The target is a glutaredoxin family protein, with this sequence: MVNAMASLTLYGRAWCHLCDDMRTALAPLLAEYGAQLEVIDIDADPSLEARYNDWVPVLVHEGVELCHYHLDEARVRAALAGHHATPPR

Our starting binder is a nanobody, numbered sequentially along its chain: QVQLQESGGGTVQPGGSLKLSCSAAPETYSRILIMGWFRQAPGQEREFVAGILIDTGTTYYADSVKGRFTISRDNAMNAVYLQMNSVKAEDTAVYYCAALLEELRGGILRYTMYWGQGTQVTVSS

Every structure and outcome here is computed, not measured in an experiment.

We begin with Tyr111→Glu, in the binder's CDR3 loop. The predicted outcome for binding is a large decline. The tyrosine hydrogen-bonds to the target's Arg23 and lies against Arg23, Leu37 and Val39, while its backbone pairs with that of Leu37. Glutamate keeps the Leu37 contacts and forms a salt bridge to Arg23, as the binder's Glu102 now does too, but it no longer reaches Val39. In this setting, the new charge pairs apparently cannot make up for the lost ring. We keep the starting design.

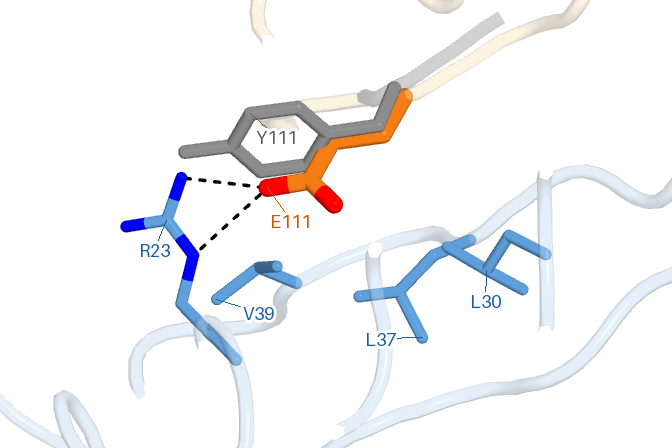
Tyr111→Glu, with the old side chain in gray, the new one in orange, and target residues Arg23, Leu30, Leu37 and Val39 in blue. Dashes in these pictures mark polar contacts in a single prediction; the discussion ignores those that don't recur across predictions.

Now put the opposite charge there, with Tyr111→Arg. Against the running best, it likely loses on binding by a wide margin. The binder cannot be placed reliably, so we have no new contacts to read. One plausible cause is repulsion, since a positive side chain replaces the ring that sat against the target's own Arg23.

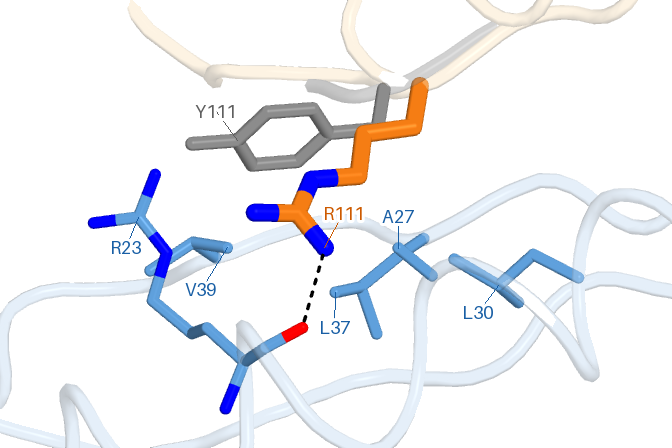
Tyr111→Arg among target residues Arg23, Ala27, Leu30, Leu37 and Val39.

The next design combines Leu53→Val, in CDR2, with Tyr111→Glu. In this model, the pair appears to leave the binder worse at binding the target. Glu111 again trades the ring's packing for a salt bridge to target Arg23. Leu53 only grazed Thr24 and Ala27 on the target, and the shorter valine has no steady partner. The loss is smaller than with glutamate alone, which suggests that valine helps, but the starting design stays.

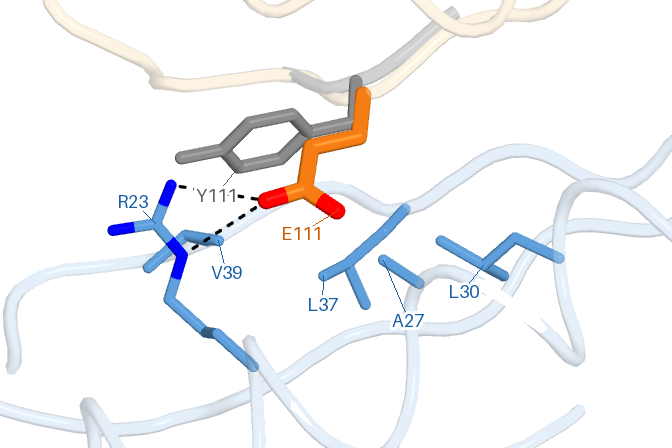
Tyr111→Glu beside target residues Arg23, Ala27, Leu30, Leu37 and Val39.

When Ile34→Phe in CDR1 is modeled together with Leu53→Lys, the complex is destabilized. Ile34 rests on Ala27 and Pro28 of a target helix. Phenylalanine keeps both and adds Ala31, while the binder's neighboring Leu33 leaves Ala27 and the lysine finds no lasting contact. Covering more of the helix is evidently no guarantee of a gain, though either edit could be responsible.

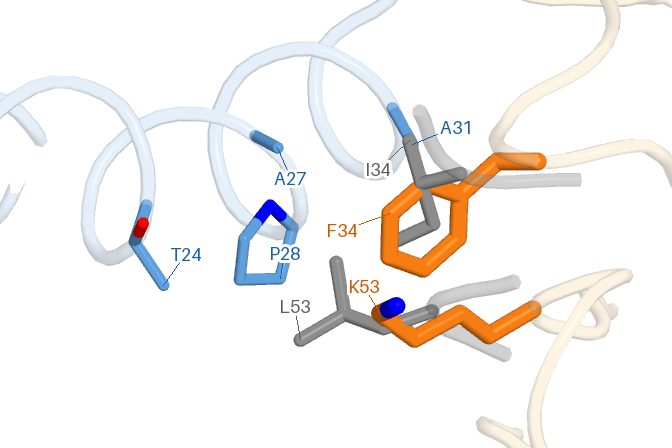
Ile34→Phe and Leu53→Lys with target residues Thr24, Ala27, Pro28 and Ala31.

Take Leu33→Ser in CDR1 with Leu109→Arg in CDR3. The computed verdict is strongly detrimental, and no trustworthy pose emerges. Leu33 had touched the target's Ala27, and Leu109 had covered Val39 on a target strand while hydrogen-bonding to its backbone. Polar side chains may suit those spots poorly, or the new arginine may be repelled by target Arg23. We cannot separate the two edits.

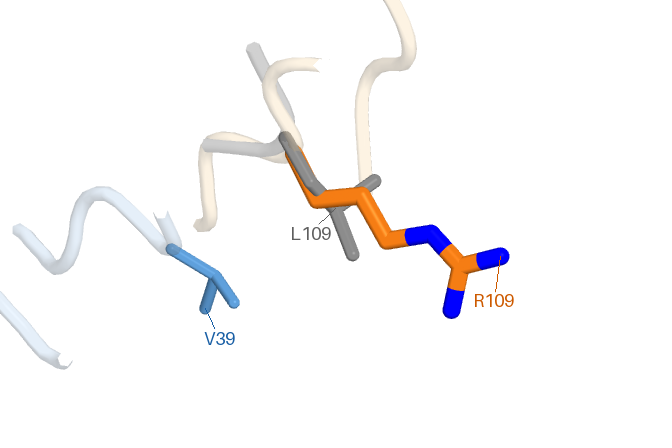
Leu109→Arg next to the target's Val39.

What about Leu53→Val alone? Should this edit be made, recognition of the target is expected to improve. Valine gives up leucine's glancing contact with target Thr24 and Ala27, so its own contacts do not explain the gain. Elsewhere, the binder's Leu100, Tyr111 and Trp115 pick up target Ala27, Leu30 and Gly34, respectively, while other contacts lapse, including that of Tyr111 with Val39. Perhaps the smaller side chain lets the binder settle differently. This design becomes the running best.

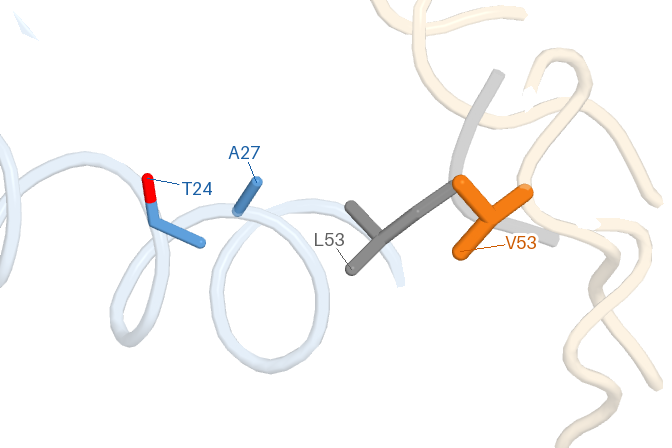
Leu53→Val near target residues Thr24 and Ala27.

To that design we add Tyr60→Leu in CDR2 and Thr112→Ile in CDR3. The predicted outcome for binding is an improvement. Leucine sits against the target's Pro28, as tyrosine did, and isoleucine just brushes target Gln36, as threonine did. Both edits remove a hydroxyl, and leucine is a reasonable partner for proline's nonpolar ring, but the unchanged contacts offer no clear explanation. We carry both edits forward.

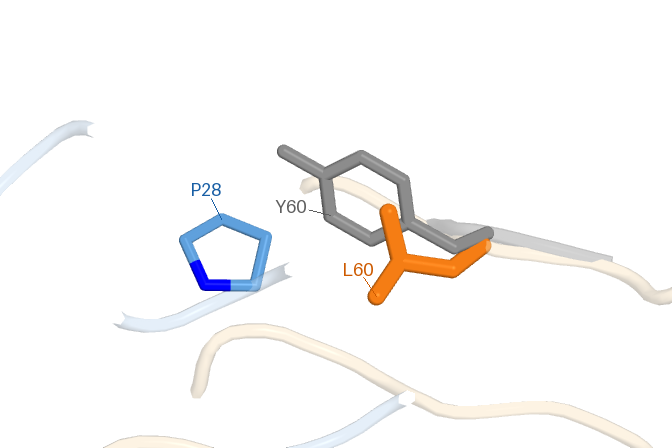
Tyr60→Leu beside the target's Pro28.

Against the running best, Ile34→Ala with Tyr111→Pro likely loses heavily on binding. The pose is too uncertain to interpret, so consider what is removed. Ile34 had spanned target Ala27, Pro28 and Ala31, a lot for alanine to cover. Tyr111 had a backbone hydrogen bond with target Leu37, and proline, which lacks an amide hydrogen, could disrupt that pairing.

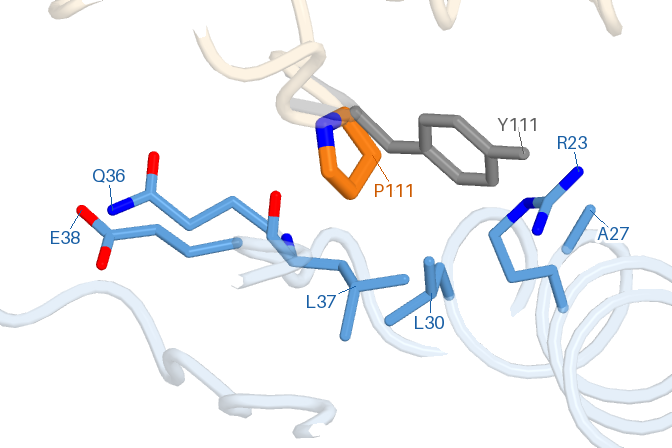
Tyr111→Pro, laid onto the earlier design's pose, with target residues Arg23, Ala27, Leu30, Gln36, Leu37 and Glu38.

At the same two positions, we now have Ile34→Val and Tyr111→Glu. In this model, they appear to leave the binder better at binding the target. Valine holds on to target Ala27 and Ala31 and releases Pro28. Glutamate loses the ring's contact with target Leu30, preserves those with Leu37, and joins the binder's Glu102 in salt bridges to Arg23.

Remember that this same glutamate was costly earlier. The smaller residue at 34, or the edits accumulated since, may let the charges meet more favorably, but nothing isolates the cause. Both edits enter the running best.

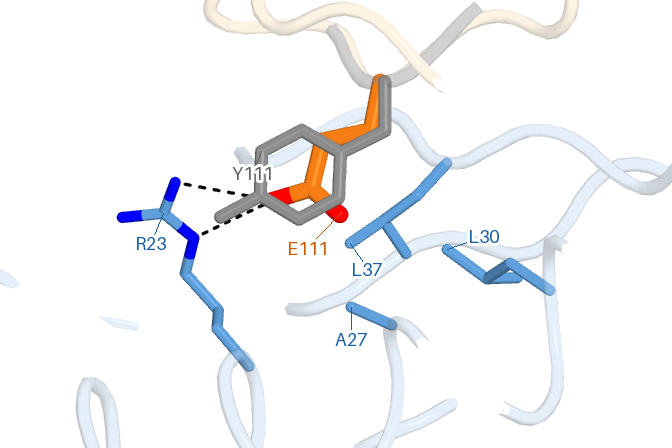
Tyr111→Glu with target residues Arg23, Ala27, Leu30 and Leu37.

When Glu102→Asp and Ile112→Asp are modeled in CDR3, the complex is greatly destabilized. Yet Asp102 still forms the salt bridge to target Arg23, and Asp112 still skims target Gln36, so the contacts leave this unexplained. The shorter acid might strain the bridge, or a charge at 112 might be costly to pull out of water without a partner.

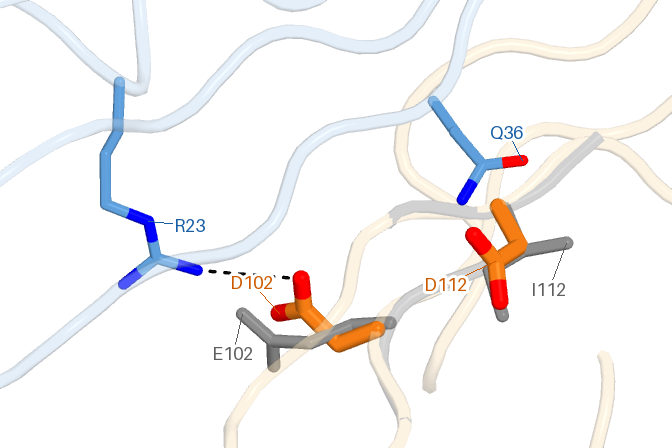
Glu102→Asp and Ile112→Asp with target residues Arg23 and Gln36.

For Val34→Thr with Leu109→Tyr, the computed verdict is sharply detrimental. Threonine brings a hydroxyl to a nonpolar patch of the target helix, keeping Ala31 but losing Ala27. Tyrosine retains the contacts with target Val39 and also leans on Arg23, while the binder's Glu102 loses its bridge to that arginine and Leu100 comes off Ala27. Both the added polarity and the bulky ring are plausible causes.

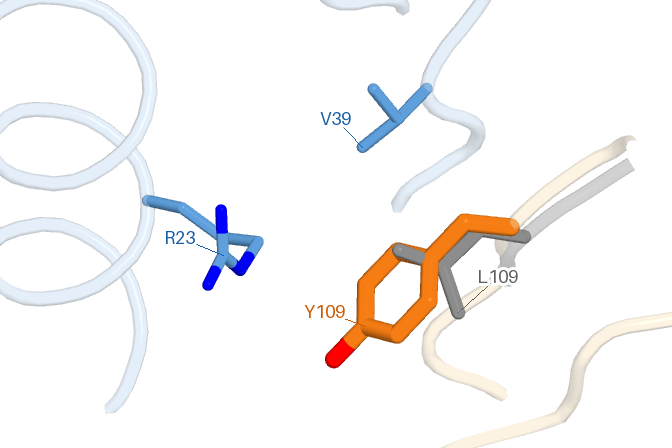
Leu109→Tyr beside target residues Arg23 and Val39.

Should Leu109→Tyr be made along with Glu111→Tyr, recognition of the target is expected to deteriorate badly. Tyr109 meets target Val39 much as leucine did. The restored Tyr111 lies against target Arg23, Leu30 and Leu37, but Arg23 now has a hydrogen bond in place of its salt bridges to the binder's 102 and 111. That loss may matter, though Tyr109 also appeared in the previous design and could bear much of the blame.

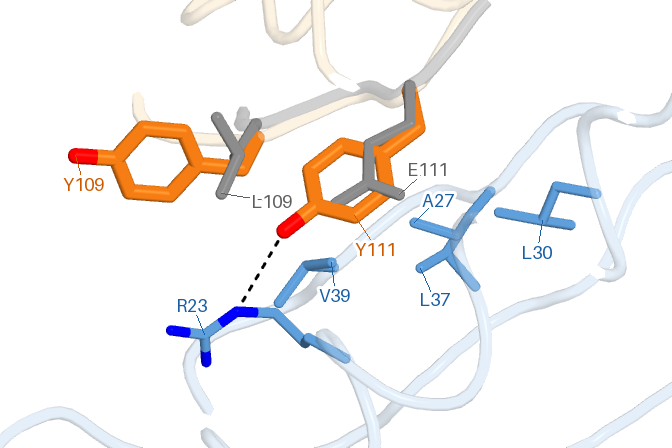
Glu111→Tyr and Leu109→Tyr among target residues Arg23, Ala27, Leu30, Leu37 and Val39.

Now a single edit, Leu109→Asp. The predicted outcome for binding is essentially no change. Aspartate gives up leucine's packing against target Val39, keeps the backbone hydrogen bond, and gains a salt bridge to Arg23. It looks like an even trade, suggesting that this position need not be hydrophobic. The running best keeps its leucine.

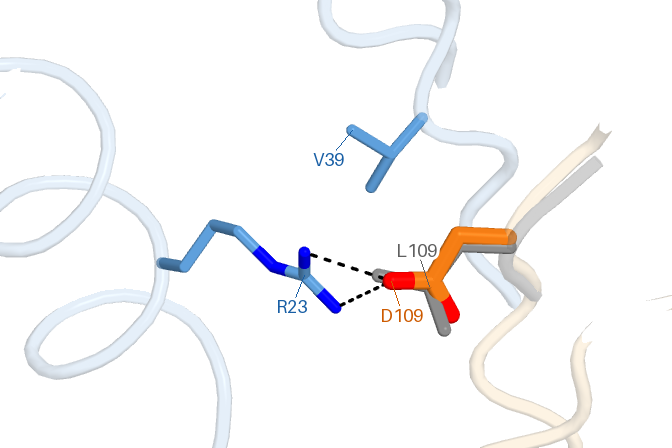
Leu109→Asp with target residues Arg23 and Val39.

Staying in CDR3, we pair Leu100→Gly with Leu109→Phe. Against the running best, this design likely loses on binding by a long way, and its position on the target is unresolved. Leu100 had nestled against Ala27 and Leu30 of the target helix. Glycine offers no side chain to fill that space and may loosen the loop, while the ring at 109 could add a cost of its own.

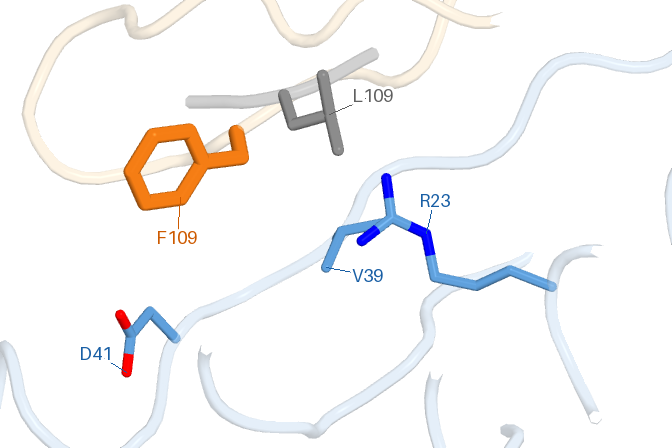
Leu109→Phe near target residues Arg23, Val39 and Asp41.

In this model, Leu100→Ile with Leu109→Met appears to leave the binder far worse at binding the target. Again there is no dependable pose. Both replacements are hydrophobic and close to leucine in size, so shape may be what counts. Isoleucine branches nearer the backbone and could fit target Ala27 and Leu30 less well, or the flexible methionine could sit poorly on Val39.

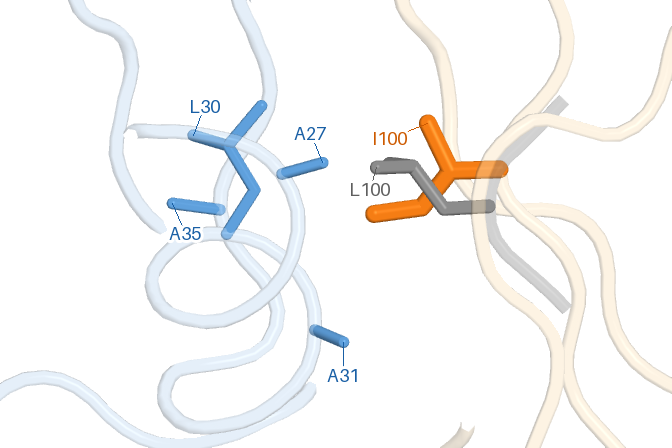
Leu100→Ile with target residues Ala27, Leu30, Ala31 and Ala35.

When Leu100→Phe and Glu111→Ser are modeled, the complex is strongly destabilized. Phenylalanine keeps target Ala27 and Leu30 and extends to Ala31. Serine preserves the backbone bond to target Leu37, but loses both the packing there and the salt bridge to Arg23. Those losses are a reasonable explanation, although crowding at 100 remains possible.

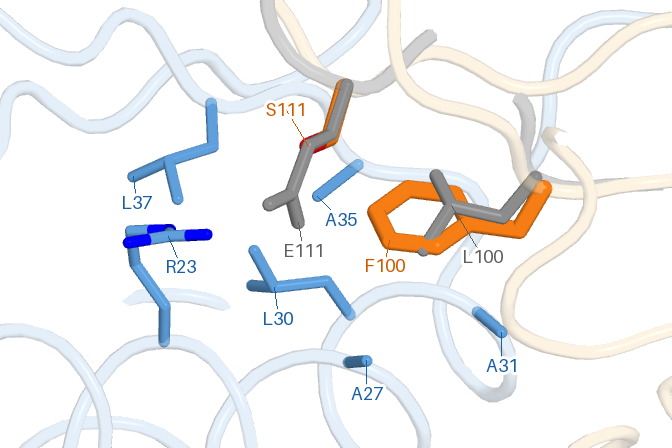
Leu100→Phe and Glu111→Ser among target residues Arg23, Ala27, Leu30, Ala31, Ala35 and Leu37.

Next comes Leu109→Phe by itself, and the computed verdict is detrimental. The residue keeps both kinds of contact with target Val39, and its ring also rests against Arg23, where it may intrude on the binder's glutamates. The decline is milder than when Leu100→Gly came with it, which implies that the glycine did harm of its own.

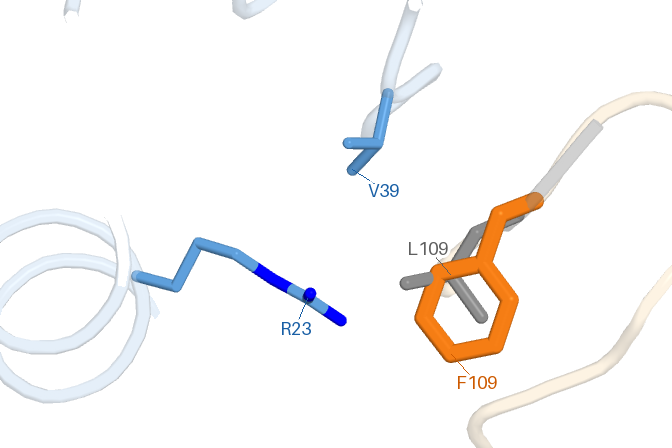
Leu109→Phe beside target residues Arg23 and Val39.

On either side of that position, consider Ile108→Trp and Arg110→Lys. Should these edits be made, recognition of the target is expected to deteriorate. Isoleucine hardly reached target Val39, whereas tryptophan lies against Ile40. Lysine still touches target Glu38, but the salt bridge is gone. Arginine's longer reach and forked tip may matter beyond its charge, though the tryptophan could also be at fault.

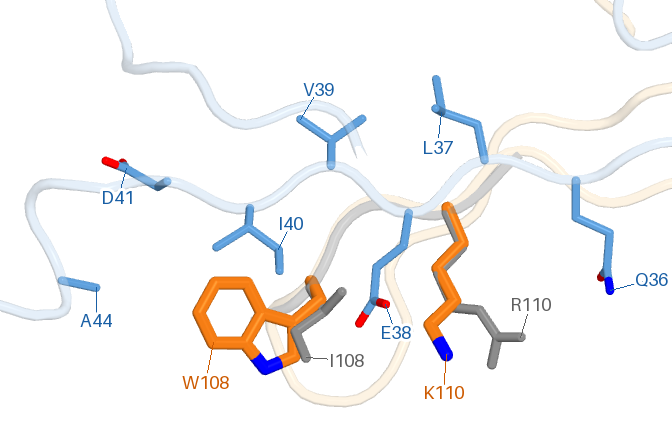
Ile108→Trp and Arg110→Lys with target residues including Glu38, Val39 and Ile40.

We also have Arg110→Lys paired with Ile112→Phe. The predicted outcome for binding is a steep decline, with no reliable arrangement of the two proteins. Lysine may again fail to bridge to target Glu38, and a large ring may fit poorly where isoleucine only brushed Gln36. Neither edit is kept.

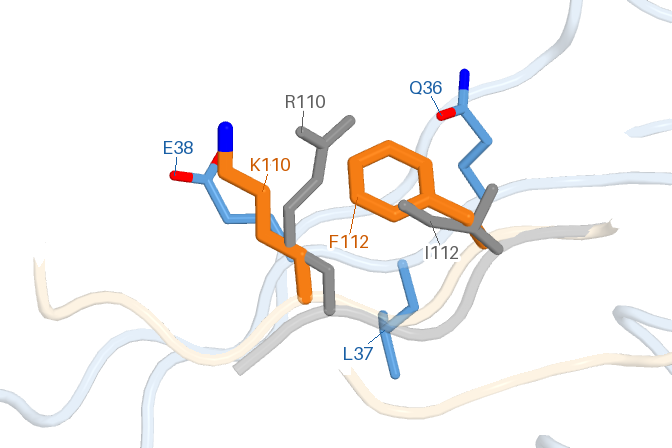
Arg110→Lys and Ile112→Phe with target residues Gln36, Leu37 and Glu38.

The best design overall therefore carries Ile34→Val, Leu53→Val, Tyr60→Leu, Tyr111→Glu and Thr112→Ile. It is predicted to bind far better than the start, and its interface is modeled with confidence.

Here is its sequence: QVQLQESGGGTVQPGGSLKLSCSAAPETYSRILVMGWFRQAPGQEREFVAGIVIDTGTTLYADSVKGRFTISRDNAMNAVYLQMNSVKAEDTAVYYCAALLEELRGGILREIMYWGQGTQVTVSS

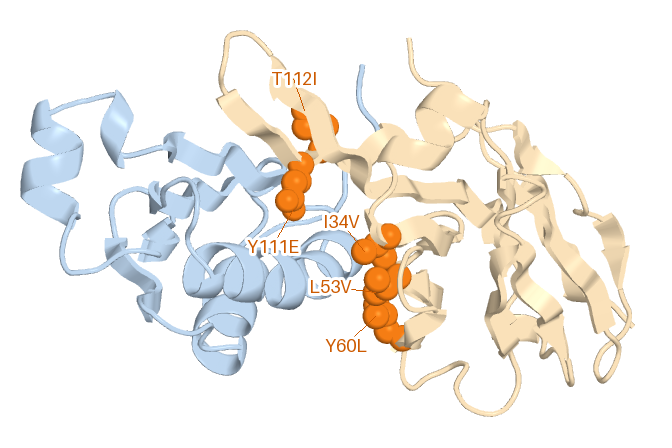
The whole final complex, with the target in pale blue, the binder in pale orange, and side chains that differ from the start as orange spheres.

So what does this target want from a binder? Along its helix, the predictions favor modestly sized aliphatic side chains. In the final complex, the binder's Val34 covers target Ala27 and Ala31, Val53 reaches Pro28, and Leu100 sits against Ala27 and Leu30. Leu60 and Ile112 are favored as a pair, for reasons the contacts do not reveal. The binder's framework residues Phe38, Glu45, Arg46 and Trp115 meet the target loop from His84 to Pro87, and Phe48 meets Glu32, though no edit tests them.

Along the target strand, the predictions favor a CDR3 whose backbone at 109 and 111 pairs with Val39 and Leu37. Leucine or aspartate serves at 109, and arginine at 110 bridges to target Glu38. Glutamates at 102 and 111 engage target Arg23, but Glu111 comes out ahead only in company with the other retained edits.

The predictions argue against an aromatic ring at 109 and against stripping the side chain from 100. More tentatively, because these edits came in pairs, they disfavor other replacements for Leu100, alanine, threonine or phenylalanine at 34, aspartate at 102, lysine at 110, proline or serine at 111, and aspartate or phenylalanine at 112. And they favor keeping the binder's positive charges away from the target's Arg23.